The target was an acyl carrier protein from Eubacteriales.

Target sequence: MFEAIKRILVEDMQVKPEDVTLEAELVNDLGINSLELADLILMCEEKFGIEIKDEDIHKFITVGDVVTYLTEQGVSLDSIKD

Starting antibody Fv, numbered sequentially along each chain: VH: EVQLVESGGGLVQPGRSLKLSCLASGSTSSDKLMKWIRQAPGKGLEWVASIRNRRDRAYYADTVKGRFTISRDNARNTLYLQMTSLRSEDTALYYCAAYEILENRELREFWGPGTVVTVSS VL: EIVLTQSPTTMAASPGEKVTLNCLASSSVIDLTWYQQKSGASPKLWIYGTSTLASGVPNRFSGSGSGTSYSLAISSMEAEDVATYYCLHSQFLFPGTFGAGTKLELK

Everything said here about structure and binding was computed, not measured.

## Step 1: heavy D31V/R55G

Heavy D31 sat near the like charge of target E46, while heavy R55 had no steady contact. Introducing D31V/R55G gave no real shift in predicted binding. Neither new residue engaged the target, and removing the possible repulsion brought no evident net benefit. The starting design remained the template, the best design so far.

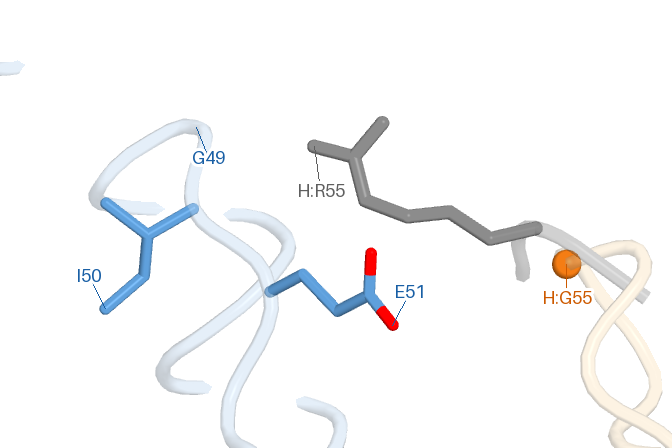
Heavy R55G near target G49, I50 and E51, with the old side chain gray, the new one orange and target residues blue. Each close-up shows one of several predicted models, with close polar atoms joined by dashes; the text counts only contacts that most of the models share.

## Step 2: heavy D31I/R105K

Heavy D31 was changed again, along with heavy R105, which packed against target Q14, hydrogen-bonded to the G31 backbone and formed a salt bridge with E36. With D31I/R105K, predicted binding appeared diminished. I31 made no steady contact, and K105 only grazed the target. Lysine kept the charge but probably could not reproduce the hydrogen bonds of arginine's broad guanidinium group.

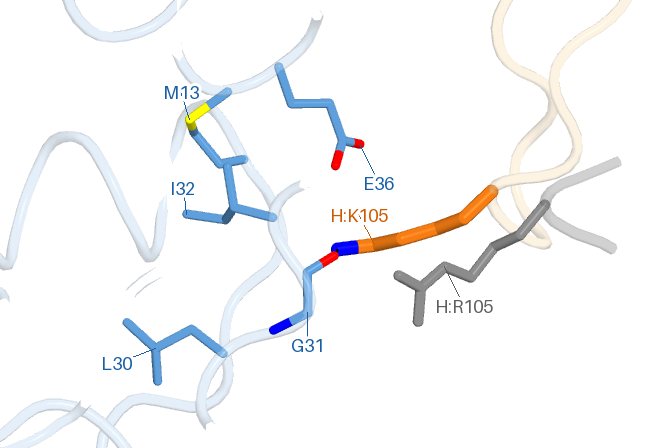
Heavy R105K near target M13, G31 and E36, with the old binder superposed on the new pose.

## Step 3: heavy R52Y/L107I

Heavy R52 lay against target L42 and paired with E45, while heavy L107 touched target L35. With R52Y/L107I introduced, the computed verdict was improvement, and this became the template. Y52 covered target A38 as well as L42, and I107 kept the L35 contact. Heavy R54 gained a salt bridge to target D39 and packing against L42 and M43. An aromatic ring plausibly suited this nonpolar helix face, though the mutations were not tested separately.

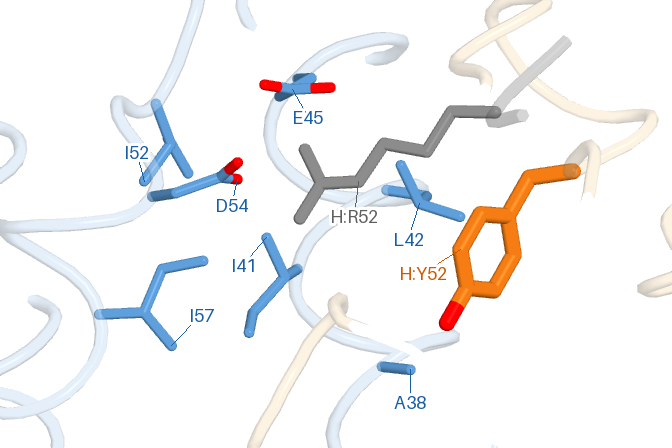
Heavy R52Y near target A38, L42 and E45.

## Step 4: heavy Y52A/R105H

Heavy Y52 covered target A38 and L42, and heavy R105 engaged target Q14, G31 and E36. Carrying Y52A/R105H, the binder was predicted to bind far more weakly than the template. A52 no longer reached A38. H105 hydrogen-bonded to target E36 and the M13 backbone but formed no salt bridge. Lost bulk and lost charge could both have contributed.

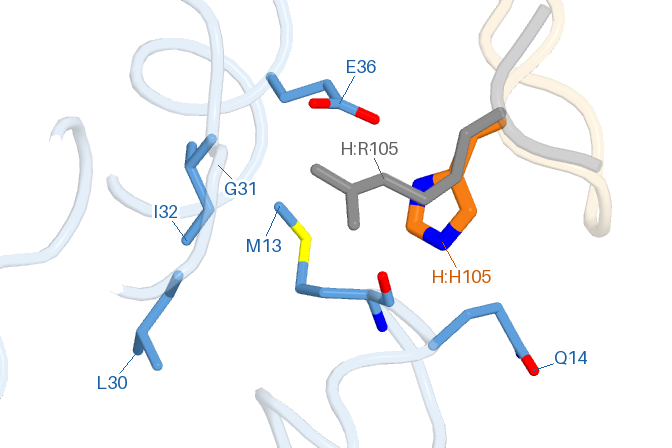
Heavy R105H near target M13, Q14 and E36.

## Step 5: heavy R57F, light F92Y

Heavy R57 formed salt bridges with target E45 and D54, bonded to the I52 backbone and touched L42. Light F92 rested on target L37, I57 and H58. The predicted call for R57F/F92Y was reduced binding. Y92 kept the same partners, but F57 merely leaned on target E51, and heavy Y59 lost its hydrogen bond to target D54. Removing a cation from this acidic patch was the likelier cause.

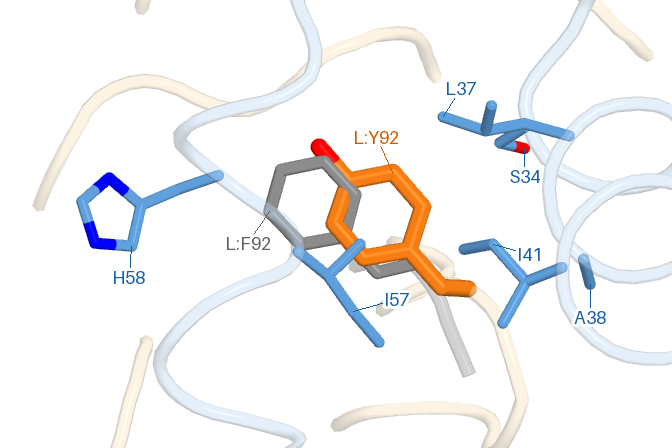
Light F92Y near target L37, I57 and H58.

## Step 6: heavy Y59F, light L93K

Heavy Y59 hydrogen-bonded to target D54, and light L93 packed against target A38, L42 and I57. Y59F/L93K was predicted to weaken binding. Lacking the hydroxyl, F59 lost steady contact. K93 traded its nonpolar partners for target E45, D54 and the I52 backbone, while heavy R57 lost its bridge to D54. The lysine may have competed for a site that arginine already served.

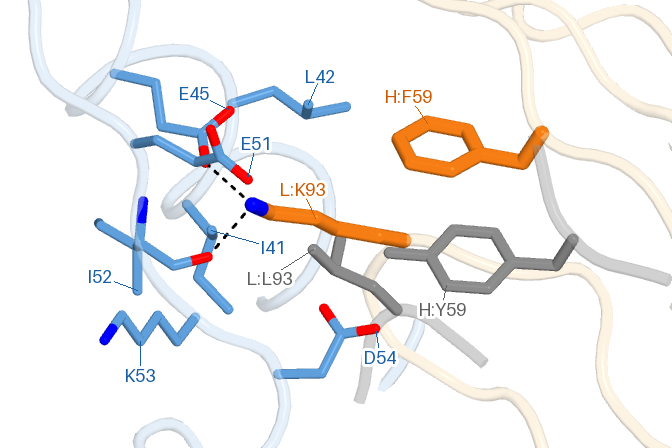
Light L93K and heavy Y59F near target E45, I52 and D54.

## Step 7: light I30L/G49F

Light I30 touched target V27 and S34, while light G49 just brushed target N33. Introducing I30L/G49F gave a steep decline in predicted binding. L30 kept its partners and F49 added packing on target N33 and L35, but heavy I101 and R105 lost packing on target E36 and Q14, respectively. A large ring in place of glycine may have nudged the target away from heavy CDR3.

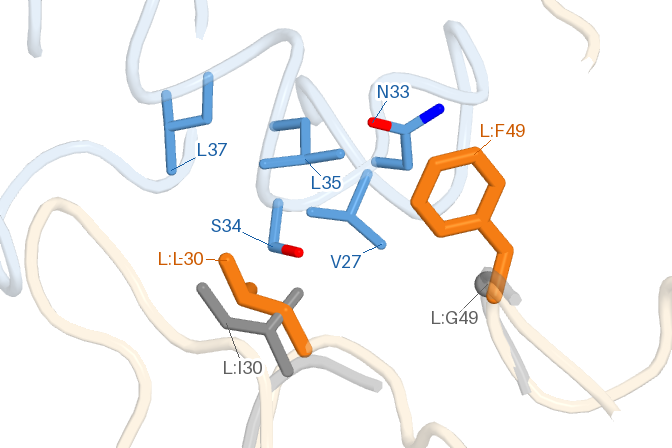
Light I30L/G49F near target V27, N33, S34 and L35.

## Step 8: heavy R57L, light D31N

Heavy R57 bridged target E45 and D54. Light D31 sat against target S34, hydrogen-bonding to its side chain and backbone. In the presence of R57L/D31N, predicted binding appeared greatly diminished. No reliable pose emerged, so new contacts could not be read. Each mutation removed a charge from a polar anchor, and either could have been responsible.

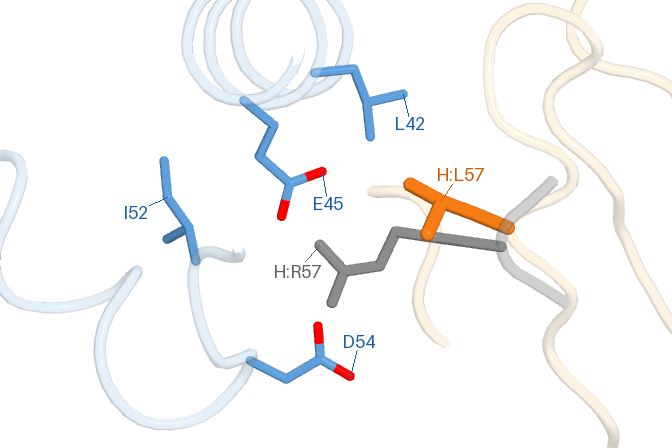
Heavy R57L near target E45, I52 and D54, with the variant superposed on the template's pose.

## Step 9: heavy R54F, light D31N

Heavy R54 paired with target D39 and E46 and lay across L42 and M43, while light D31 held target S34. With R54F/D31N introduced, the computed verdict was severe impairment. Again the pose was uncertain, and suspicion fell on the shared D31N. S34 lies at the start of a helix, where exposed backbone NH groups generally favor a carboxylate over an amide. Phenylalanine also could not have replaced the salt bridges of R54.

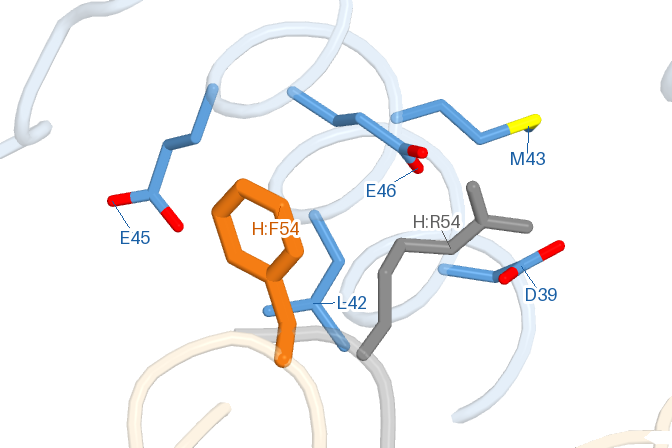
Heavy R54F near target D39, L42, M43 and E46.

## Step 10: heavy Y52M/R55Y

Heavy Y52 covered target A38 and L42. In this template, heavy R55 touched target L42, paired with E45 and bonded to the I50 backbone. Carrying Y52M/R55Y, the binder had a weaker predicted interaction. M52 missed A38. Y55 settled on target L42, M43 and E46, exactly where heavy R54 lost contacts, suggesting that the ring displaced its neighbor.

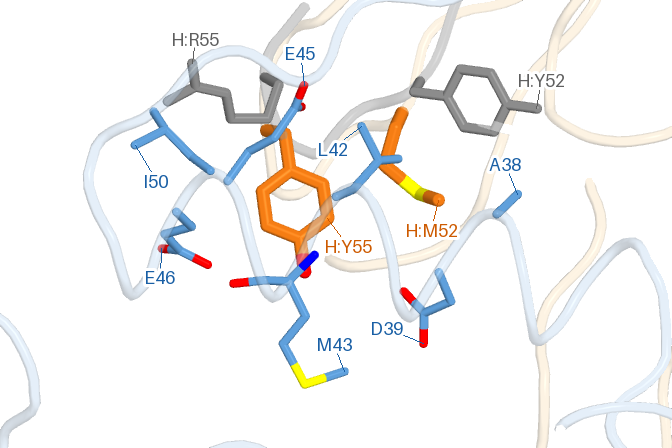
Heavy Y52M/R55Y near target A38, L42, M43 and E46.

## Step 11: heavy E103D, light D31T

Heavy E103 only skimmed target Q14, whereas light D31 was hydrogen-bonded to target S34. The predicted call for E103D/D31T was sharply reduced binding. The complex could not be placed with confidence. Since E103D was a conservative change at the periphery, losing the light-chain carboxylate seemed the better explanation.

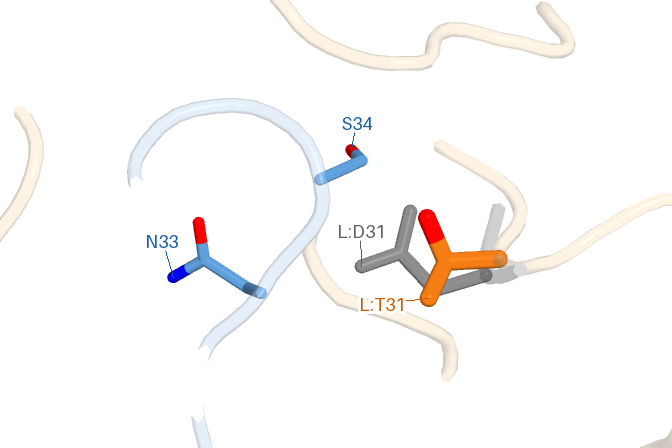
Light D31T near target N33 and S34, with the variant superposed on the template's pose.

## Step 12: heavy R54F, light D31F

Heavy R54 bridged target D39 and E46, and light D31 bonded to target S34. R54F/D31F was predicted to weaken binding greatly. F54 retained only target L42. F31 packed against target V27, N33, S34 and L37 without hydrogen bonds, and heavy R57 and Y59 lost their polar links to target D54. The added nonpolar contact apparently could not repay these losses.

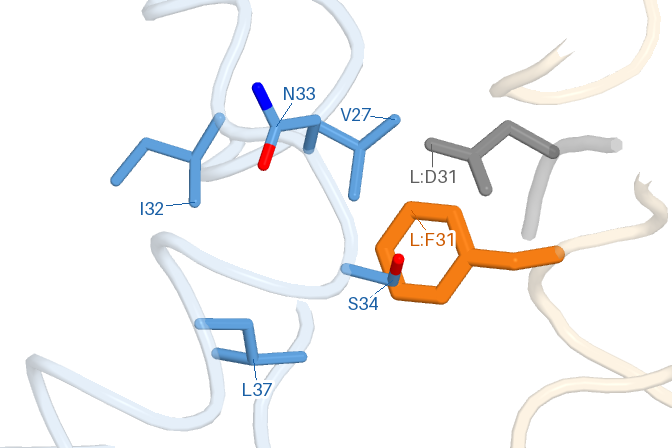
Light D31F near target V27, N33, S34 and L37.

## Step 13: heavy Y52F, light Y48V

Heavy Y52 rested on target A38 and L42, and light Y48, a framework residue, grazed target N33. Introducing Y52F/Y48V gave a decline in predicted binding. V48 made only glancing contact with target N33 and L35. F52 lost A38, as alanine and methionine had, hinting that the whole tyrosine was needed to span the patch. The framework change might also have mattered.

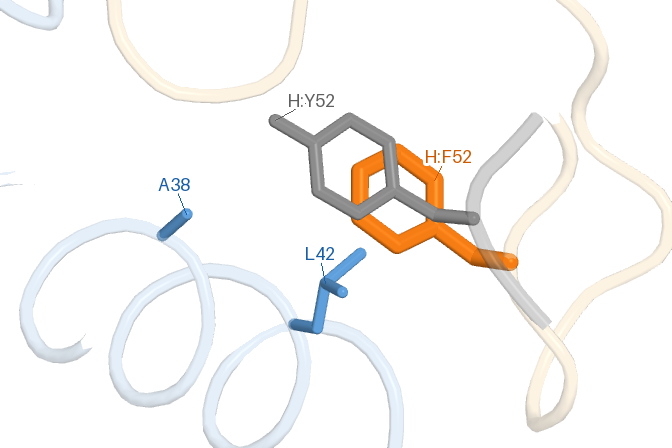
Heavy Y52F near target A38 and L42.

## Step 14: heavy R105Y/I107D

Heavy R105 engaged target Q14, G31 and E36, and heavy I107 touched target L35. With R105Y/I107D, predicted binding appeared greatly diminished. No dependable pose was found. The pair removed a cation beside a glutamate and put a carboxylate by a leucine, both likely unfavorable against this acidic target.

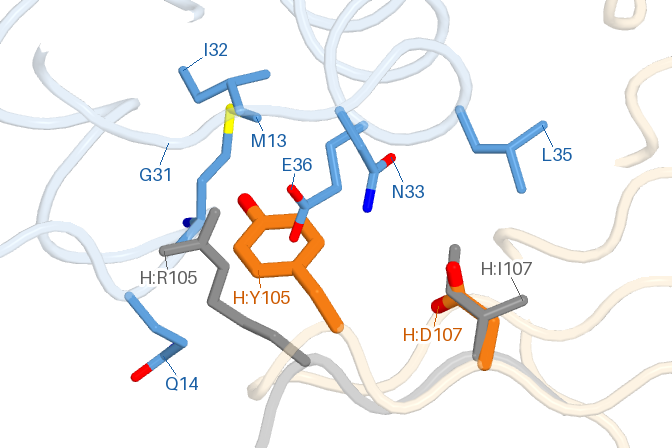
Heavy R105Y/I107D near target Q14, L35 and E36, with the variant superposed on the template's pose.

## Step 15: heavy R55G, light L93G

Heavy R55 contacted target L42, E45 and I50, and light L93 contacted target A38, L42 and I57. With R55G/L93G introduced, the computed verdict was essentially no change, and the template was kept. G55 had no steady contact, G93 barely reached target D54 and I57, and heavy R54 lost target D39 and M43. Both side chains seemed dispensable, though the contacts did not explain why.

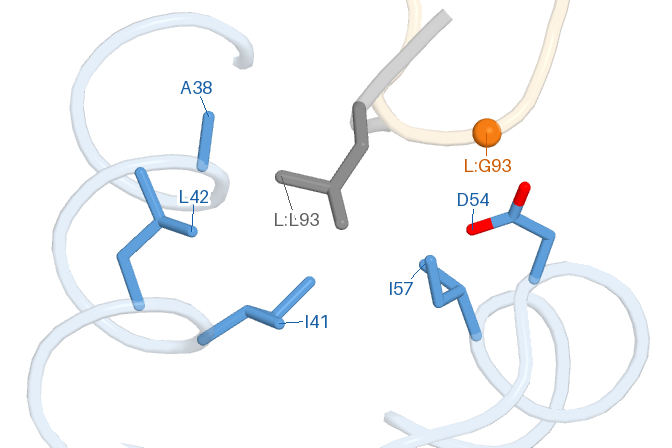
Light L93G near target A38, L42 and I57.

## Step 16: heavy Y52F, light D31T

Heavy Y52 covered target A38 and L42, while light D31 held target S34. Carrying Y52F/D31T, the binder was predicted to bind far more weakly than the template. Its pose was unresolved. Y52F had still allowed a pose in step 13, which pointed toward D31T. Every variant lacking light D31 had fared much worse, although each carried a second mutation.

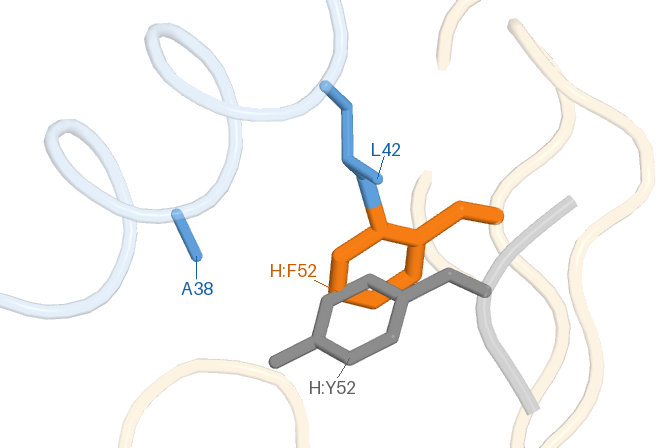
Heavy Y52F beside target A38 and L42.

## Step 17: heavy D31V, light F92L

Heavy D31 had no steady contact in this template, and light F92 packed against target L37, I57 and H58. The predicted call for D31V/F92L was enhanced binding, making this the new template. V31 stayed out of contact, while L92 kept L37 and I57 and let go of H58. Because D31V had been part of a neutral pair in step 1, a better fit of leucine was plausible, but the contacts showed no clear cause.

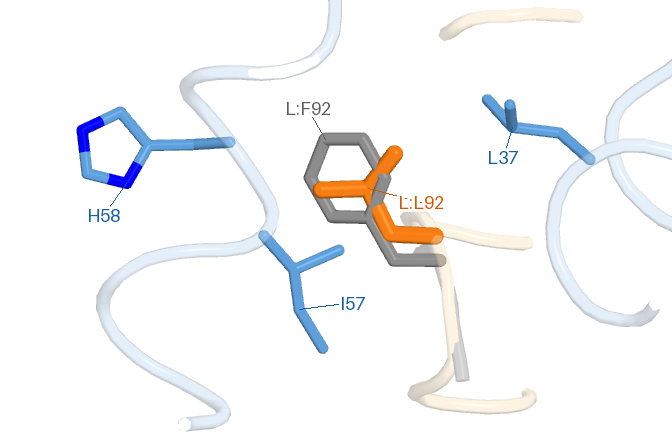
Light F92L near target L37, I57 and H58.

## Step 18: heavy Y99S, light L93G

Heavy Y99 touched target L35, and light L93 lay against target A38, I41, L42 and I57. Y99S/L93G was predicted to strengthen binding and was carried forward. Both new residues only brushed the target, but their neighbors moved in. Heavy L33 and I101 gained target L35, and heavy R57 gained L42. Light L92 left target L37 and covered the patch vacated by L93. Trimming bulk may have allowed closer seating, though neither mutation could be credited alone.

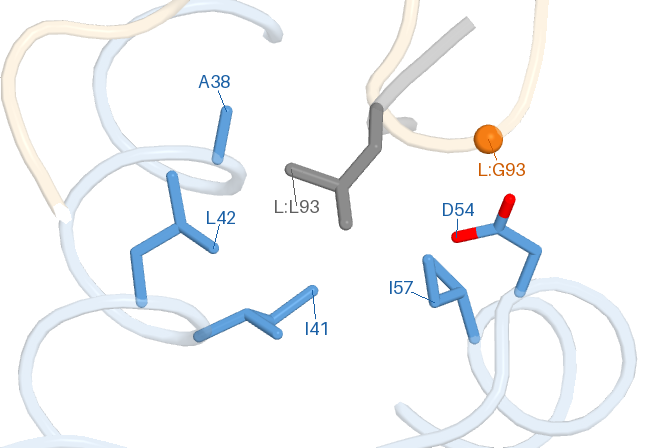
Light L93G near target A38, I41, L42 and I57.

## The resulting design

The best design came from step 18 and combined heavy D31V/R52Y/Y99S/L107I with light F92L/L93G. It was predicted to bind far better than the starting antibody, with a confidently modelled interface.

Final sequence: VH: EVQLVESGGGLVQPGRSLKLSCLASGSTSSVKLMKWIRQAPGKGLEWVASIYNRRDRAYYADTVKGRFTISRDNARNTLYLQMTSLRSEDTALYYCAASEILENREIREFWGPGTVVTVSS VL: EIVLTQSPTTMAASPGEKVTLNCLASSSVIDLTWYQQKSGASPKLWIYGTSTLASGVPNRFSGSGSGTSYSLAISSMEAEDVATYYCLHSQLGFPGTFGAGTKLELK

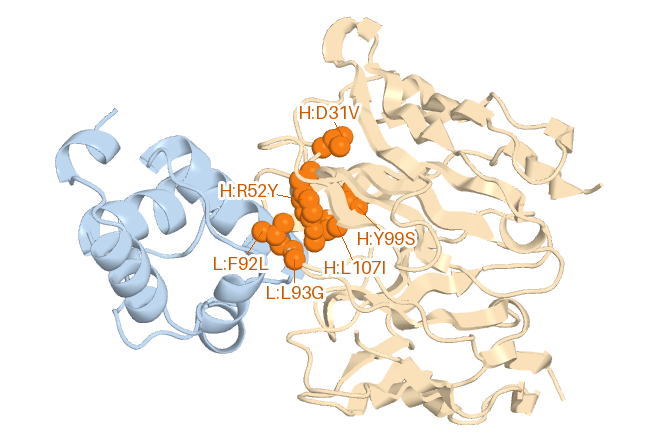
The final complex, with the target pale blue, the binder pale orange and side chains that differ from the start as orange spheres.

## What the predictions favor

The predictions favored nonpolar packing along the target helix beginning at S34, surrounded by well-placed charges. Target L35 suited the aliphatic heavy L33, I101 and I107. Target A38, I41, L42 and I57 suited a leucine at light 92, with tyrosine at heavy 52 sharing A38 and L42.

The acidic surroundings favored cations: heavy R54 for target D39 and E46, heavy K32 for D39, heavy R57 for E45 and D54, and heavy R105 for E36 and the nearby loop backbone. The hydroxyl of heavy Y59 also served target D54. The most consistent preference was for aspartate at light 31, facing target S34.

The changes to avoid, all inferred from paired mutations, were replacing those polar anchors, even conservatively, adding rings at light 49 or heavy 55, and placing lysine at light 93 or aspartate at heavy 107. Small residues at heavy 99 and light 93 were favored together, apparently because they left room for their neighbors to pack.